Q: The target is a DUF2283 domain-containing protein from a Candidatus Bathyarchaeota archaeon.

Target sequence: MIKIDSVVLDAETGKIVVNFTYDLLDGTVEKSSIAVGPLTTRDAVERMVKAAVFKRRVEVNFQDVKQLENSEIESVASL

Starting nanobody, numbered sequentially: QVQLQESGGGLVAAGGSLRLSCAASGNISSIVEMGWYRQAPGKERELVASISSDGGTDYADSVKGRFTISRDNAKNTVYLAMASLKPEDTAVYYCAAAAWNDSVTSRYNYDFDEYWGQGTQVTVSS

Co-folded model of the target and the binder:
């Protein structure tokens, strides 16, 4: 689930700022924001928010998998 | 940094067709959206069509059914196929891209920059 919390115009940059809340794959809730160009369409903003969430989820998953570095895993036994 | 190079504009009779191309270079892996905008004399720049890296598309109502946006990922090129052209389609057509800005650590977790091509003139004669 991704929840859009607010949409504001940043007068200094002229960018549209979208604040949102989402779940990570482990159920942790995070808040984040994107800043996009002023002519960005509603549908493009939605796609860009989804891209940001995906990028974050990949990053977190990579750090979790990276914990396997230098570990030893039991071999699979035949039954 | 992303560079955009448009081509394919020109003069065409009403009812004719054109195909615009926009080749992207530089940090192309950072691009999440590409599209076409147009600006007629004395008017504001307006969206014509856009395409996401995942294949989602969006069209202005005025071009729906006549224009088609597409992407060739191998060439990093976006196309606008324009059919049934009308004099009111006369404008400078700009390619645009939205890309991640990884160099910014400001108040925003994710910052996107806009990149624009030089524009290509499309003129539709009556």
């Amino acid at each position: 689930m991704i929840k859009i919390d607010s949409v504001v115009l940043d007068a200094e940059t002229g960018k549209i700022v979208v604040n949102f809340t989402y779940d990570l794959l482990d159920g942790t809730v995070e808040k984040s924001s994107i800043a996009v160009g002023p002519l960005t369409t509603r549908d493009a903003v939605e796609r860009m928010v989804k891209a940001a969430v995906f990028k974050r989820r990949v990053e977190v998953n990579f750090q979790d998998v990276k914990q396997l570095e230098n570990s030893e895993i039991e071999s699979v036994a035949s039954l | 940094q992303v560079q955009l190079q448009e081509s394919g504009g020109g003069l065409v009779a009403a009812g004719g067709s054109l195909r615009l191309s926009c080749a992207a270079s530089g940090n192309i892996s950072s691009i999440v959206e590409m599209g076409w905008y147009r600006q007629a004399p004395g008017k504001e720049r307006e969206l014509v069509a856009s395409i996401s890296s995942d294949g989602g598309t969006d069209y202005a109502d005025s071009v729906k059914g006549r224009f088609t946006i597409s992407r060739d990922n191998a060439k990093n090129t976006v196309y606008l196929a324009m059919a049934s052209l009308k004099p009111e389609d006369t404008a400078v057509y700009y390619c645009a891209a939205a890309a991640w800005n990884d160099s910014v650590t400001s108040r925003y977790n994710y910052d996107f920059d806009e990149y624009w091509g030089q524009g290509t003139q499309v003129t539709v004669s009556s």

A: All structures and binding effects here are computed predictions, not experimental measurements.

Q: What happens when the binder's Tyr110, in the CDR3 loop, changes to Phe?

A: Predicted binding is unchanged, so the starting design stays. Tyr110 forms backbone hydrogen bonds with the target's Ser33 and Ala35 and rests against Ile34 and Ala52. Phe lacks only the hydroxyl, but the mutant's placement is too uncertain to say which contacts survive.

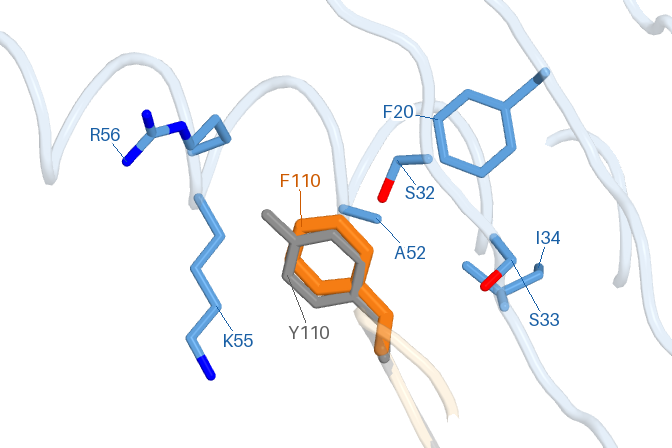
Tyr110 to Phe, with the old side chain gray, the new one orange, and target residues including Ile34 and Ala52 blue. Each close-up shows one of several predicted models, with close polar atoms joined by dashes; the discussion ignores those that don't recur across predictions.

Q: And Ser52 to Gly in CDR2, together with Tyr110 to Ser?

A: The predicted effect is neutral, and neither is kept. Binder position 52 only grazes the target's Arg47 either way. Ser110 gives up the ring's packing but retains both backbone hydrogen bonds, which need no particular side chain. The binder's Asp113 also loses its salt bridge to target Lys15.

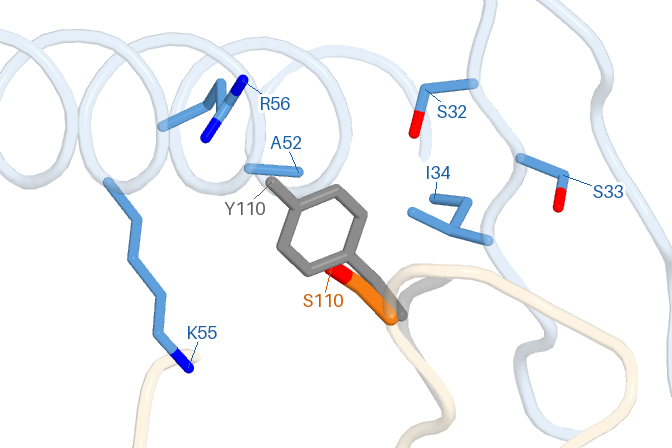
Tyr110 to Ser near target Ser33, Ile34 and Ala52.

Q: What about Asp111 to Asn in CDR3?

A: Computed binding holds steady, so Asp stays. A hydrogen bond replaces the salt bridge to the target's Lys15, and binder Tyr110 gains contact with target Lys55. A neutral polar partner for Lys15 seems adequate here.

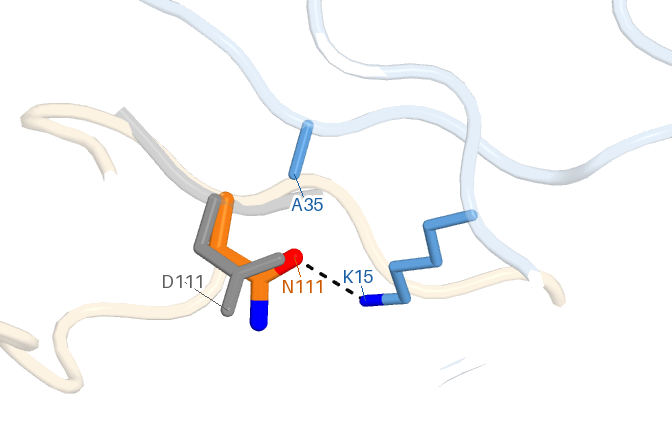
Asp111 to Asn beside target Lys15 and Ala35.

Q: How does Tyr108 to Trp fare with Asp111 to Glu, both in CDR3?

A: This mutant is far superior by the score and becomes the best design so far. Tyr108 hydrogen-bonds to the target's Asp10 and touches Val17 and Ala35. The larger Trp trades that bond for broader coverage, adding Thr13 and Ser33. The longer Glu111 keeps the Lys15 salt bridge and also lies against Lys15 and Ala35.

Added packing plausibly outweighs the lost hydrogen bonds, which include binder Ser50 to target Arg47 and binder Asn109 to target Ser32. Neither mutation can be credited alone.

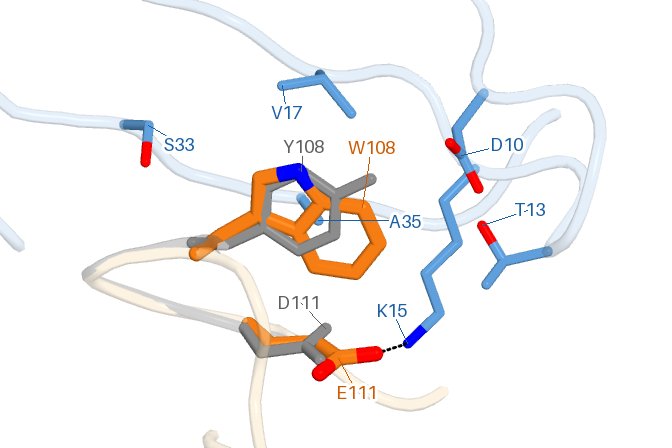
Tyr108 to Trp and Asp111 to Glu among target Asp10, Lys15, Val17 and Ala35.

Q: What if Trp108 then changes to Met?

A: Computed binding goes down, so Trp stays. Met loses the packing across the target's strands and instead hydrogen-bonds to Ser33 through its backbone. The binder's Arg107 leaves its salt bridges with target Asp10 and Glu12 and approaches the like-charged Arg56. The broad ring may help hold the loop in position.

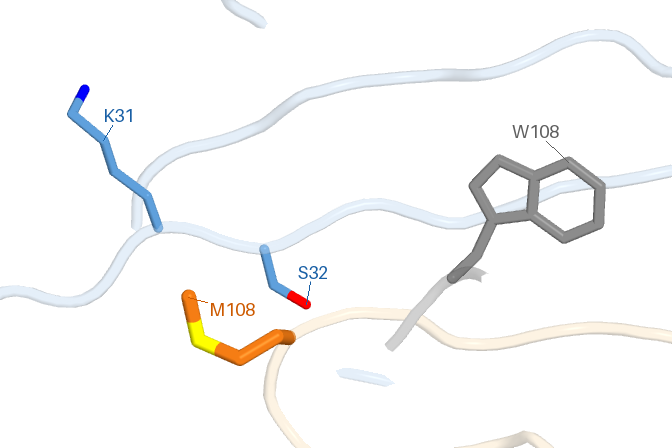
Trp108 to Met near target Lys31 and Ser32, with the old binder laid onto the new pose.

Q: How about Asn109 to Ile with Glu114 to Lys, in CDR3?

A: Predicted binding is sharply reduced, and both are dropped. Asn109 hydrogen-bonds with the target's Ser33, while Glu114 rests on Gly37. Ile has no polar side chain and Lys reverses a charge, but the mutant has no reliable modelled position, so the cause is unresolved.

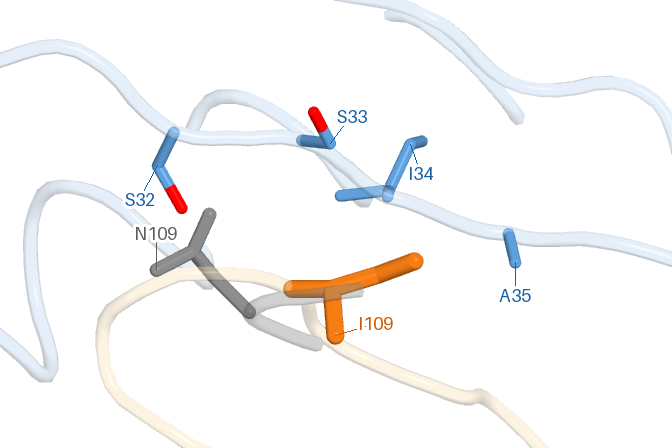
Asn109 to Ile beside target Ser32, Ser33, Ile34 and Ala35.

Q: Does the binder's Ser52 to Ala make a difference?

A: By the score it is about equal, so Ser remains. Contact with the target's Arg47 becomes marginal, while binder Asn109 gains a backbone hydrogen bond with target Ser33. The hydroxyl appears dispensable.

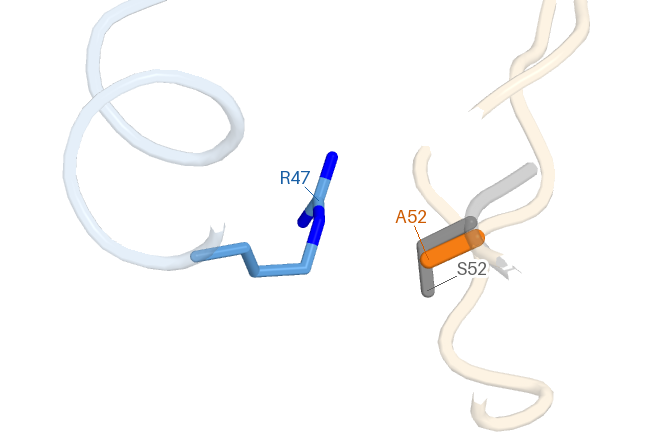
Ser52 to Ala near target Arg47.

Q: What does Phe112 to Ile do in CDR3?

A: The mutant is predicted to bind more tightly and is now the best design so far. Like Phe, Ile nestles against the target's Ile34, Val36 and Met48, with backbone hydrogen bonds to Lys15 and Ala35.

Elsewhere, binder Trp100 reaches target Ile34 and Asn109 gains a backbone bond, while the binder's Val32, Tyr37 and Leu47 lose contacts. A smaller, branched side chain may fit this hydrophobic patch between strand and helix better, though its own unchanged contacts don't establish that.

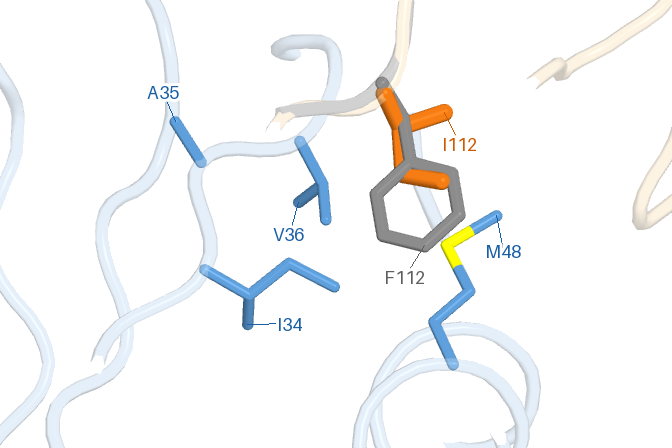
Phe112 to Ile among target Ile34, Val36 and Met48.

Q: And Arg107 to Leu, also in CDR3?

A: The predicted effect is strongly negative, so Arg is retained. Leu cannot form Arg's salt bridges with the target's Asp10 and Glu12, and settles against Arg56 instead. Binder Trp108 also leaves target Asp10, Thr13 and Val17 for Glu30. The positive charge probably anchors this stretch of the loop.

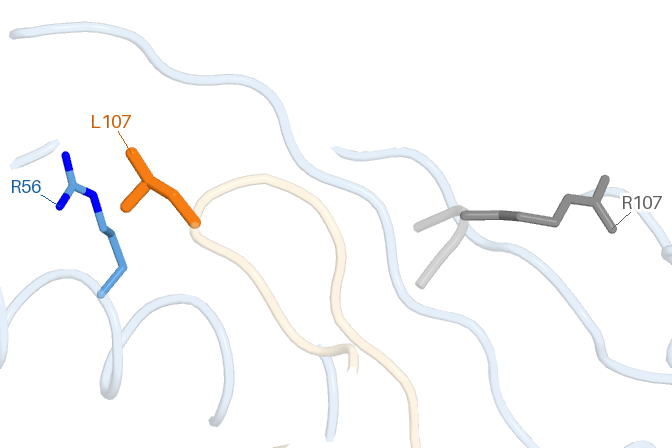
Arg107 to Leu near target Arg56, with the old binder laid onto the new pose.

Q: What comes of the binder's Asp113 to Ser?

A: Predicted binding is essentially unchanged, and Asp stays. Ser gives up the salt bridge and hardly reaches the target's Lys15. That bridge may be redundant because binder Glu111 pairs with the same lysine.

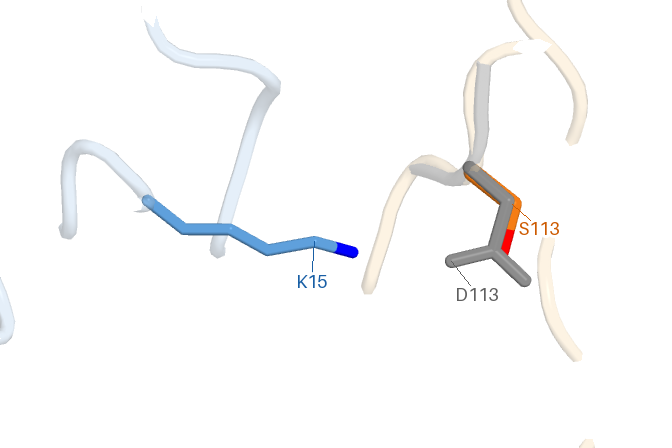
Asp113 to Ser near target Lys15.

Q: How does Glu114 to Asp do in the binder?

A: Computed binding goes up, making this the best design so far. Glu lies against the target's Gly37, whereas the shorter Asp merely brushes Gly37 and Pro38. The contacts don't explain the gain.

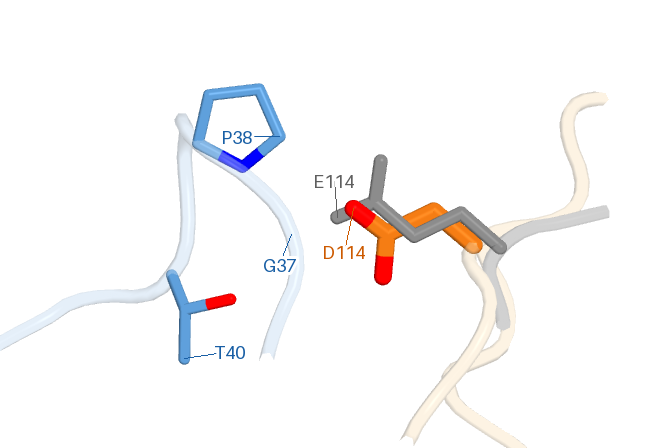
Glu114 to Asp beside target Gly37, Pro38 and Thr40.

Q: What about the binder's Arg107 to Lys?

A: The predicted effect is negligible, so Arg carries on. Lys preserves both salt bridges, to the target's Asp10 and Glu12. Set beside the Leu mutant, this suggests that the charge matters more than the side chain's exact shape.

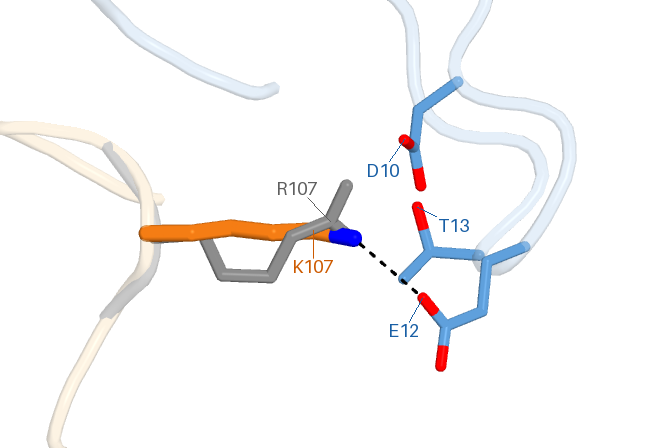
Arg107 to Lys near target Asp10, Glu12 and Thr13.

Q: Suppose Asp58 changes to Asn in CDR2, along with Asp114 to Glu?

A: That mutant is inferior by the score, and neither mutation is kept. Asp58 forms a salt bridge with the target's Arg47, despite the like-charged Asp43 nearby, while Asn makes no stable contact. Glu114 returns to target Gly37. That reversal alone undoes an earlier gain, so Asn's share of the loss is unclear.

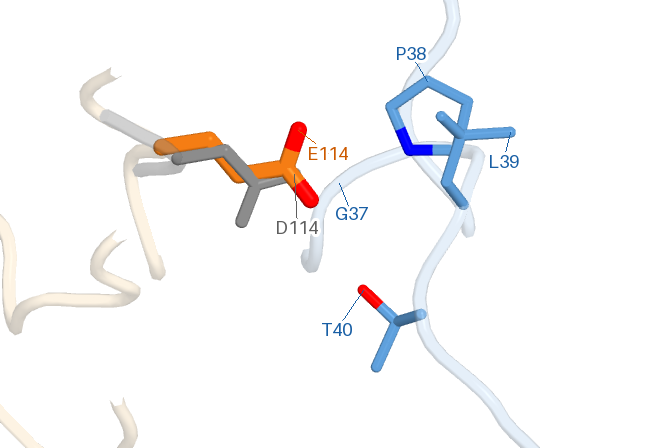
Asp114 to Glu beside target Gly37, Pro38 and Leu39.

Q: How does the binder respond to Glu111 to His?

A: It is predicted to bind more weakly, so Glu stays. His loses both the salt bridge and the packing with the target's Lys15, only skimming it and Ala35. Asp, Asn and Glu all engage that lysine, so the problem is probably losing a polar partnership, not just a charge.

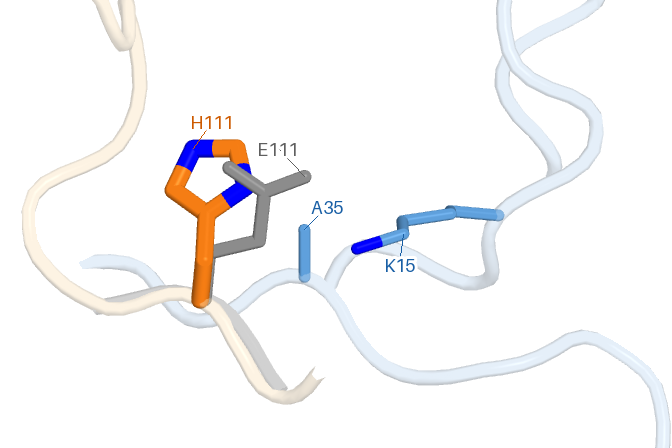
Glu111 to His beside target Lys15 and Ala35.

Q: And the binder's Tyr110 to Glu?

A: Predicted binding is reduced, and Tyr remains. Glu keeps the backbone hydrogen bonds and the contact with the target's Ile34, but exchanges packing against Ala52 and Lys55 for a salt bridge to Lys55. Placing a charge beside nonpolar residues may cost more than the bridge returns.

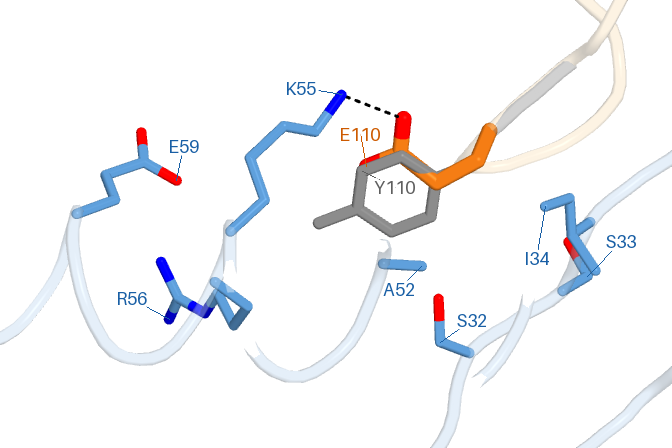
Tyr110 to Glu near target Ile34, Ala52 and Lys55.

Q: What is the effect of the binder's Asp58 to Glu?

A: The predicted effect is positive, and this becomes the best design so far. Glu keeps the salt bridge to the target's Arg47 and remains near Asp43, but its extra carbon lets it pack against and hydrogen-bond to Thr41. The binder's framework residues Tyr37 and Arg45 also pick up contacts with target Leu39. The longer reach seems to secure this edge of the interface.

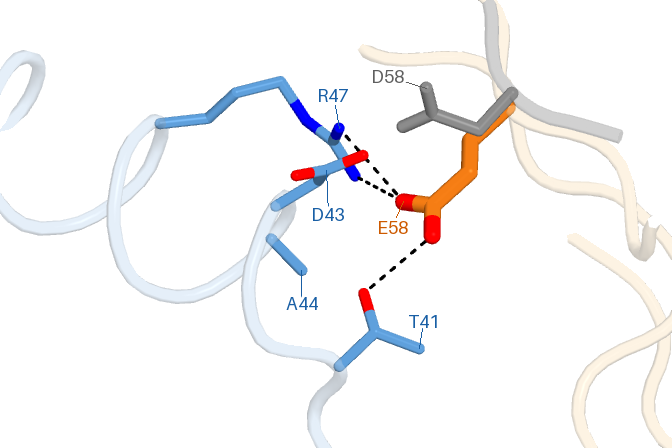
Asp58 to Glu among target Thr41, Asp43 and Arg47.

Q: What if Glu58 changes to Arg?

A: Computed binding goes down, so Glu is kept. Arg forms a salt bridge with the target's Asp43 and still touches Thr41, but loses the Arg47 bridge and the Thr41 hydrogen bond. Framework contacts with target Leu39 and Thr41 disappear too, although binder Trp108 and Tyr110 gain contacts. Pairing with Arg47 appears more useful than pairing with Asp43.

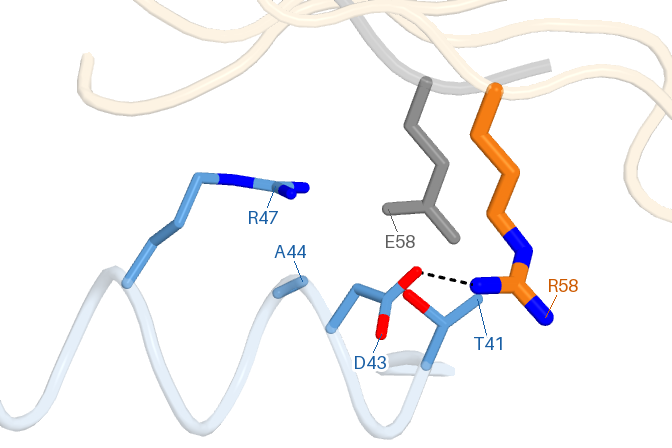
Glu58 to Arg among target Thr41, Asp43 and Arg47.

Q: How does the binder's Tyr110 to Gln fare?

A: It is inferior by the score, so Tyr stays. Gln retains the backbone hydrogen bonds and the packing against the target's Ile34 and Ala52, and hydrogen-bonds to Lys55 instead of lying against it. As with Glu, a polar link to Lys55 does not seem to replace the ring. Ser was tolerated in an earlier design, however, so the ring's value may depend on its surroundings.

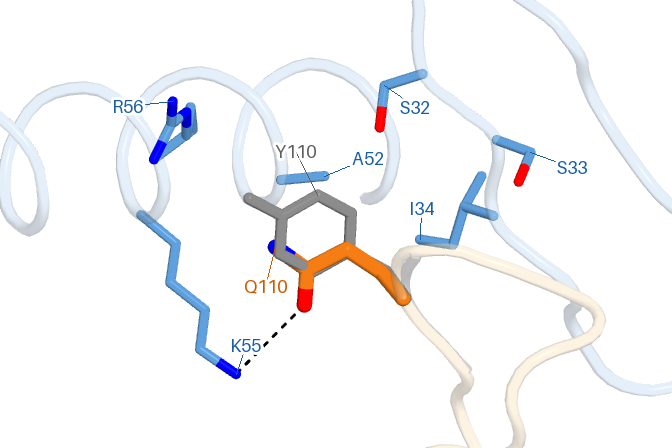
Tyr110 to Gln near target Ile34, Ala52 and Lys55.

Q: Which design is best overall?

A: It combines Asp58 to Glu, Tyr108 to Trp, Asp111 to Glu, Phe112 to Ile and Glu114 to Asp. It is predicted to bind far more tightly than the starting design, with a confidently modelled interface.

Final sequence: QVQLQESGGGLVAAGGSLRLSCAASGNISSIVEMGWYRQAPGKERELVASISSDGGTEYADSVKGRFTISRDNAKNTVYLAMASLKPEDTAVYYCAAAAWNDSVTSRWNYEIDDYWGQGTQVTVSS

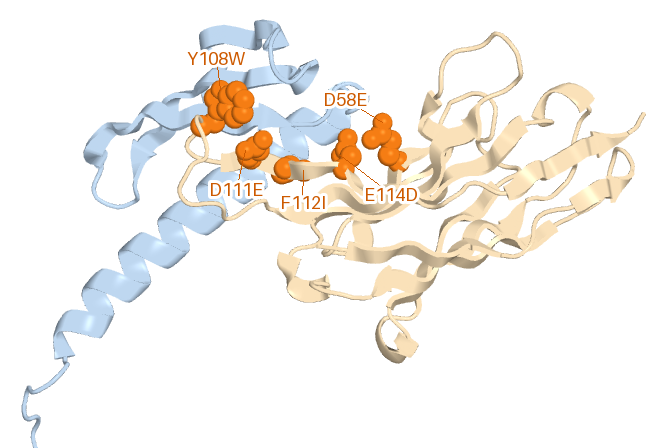
The whole final complex, target pale blue and binder pale orange, with side chains that differ from the start as orange spheres.

Q: What does this target want from a binder?

A: The predictions favor a CDR3 whose backbone, at positions 109, 110 and 112, pairs with the target's strand from Ser33 to Ala35. Around it they favor a positive charge at 107 for target Asp10 and Glu12, broad Trp at 108 over Val17 and Ala35, Glu at 111 against Lys15, and compact, hydrophobic Ile at 112. Tyr suits 110, and Asp is preferred to Glu at 114. In CDR2, Glu58 reaches both target Thr41 and Arg47.

The binder's Trp100 and Glu33 also contact the target's helix, though neither is varied here. Binder positions 52 and 113 tolerate the small replacements tried. The predictions argue against Leu at 107, Met at 108, Glu or Gln at 110, His at 111, Arg at 58, and the combination of Ile109 with Lys114.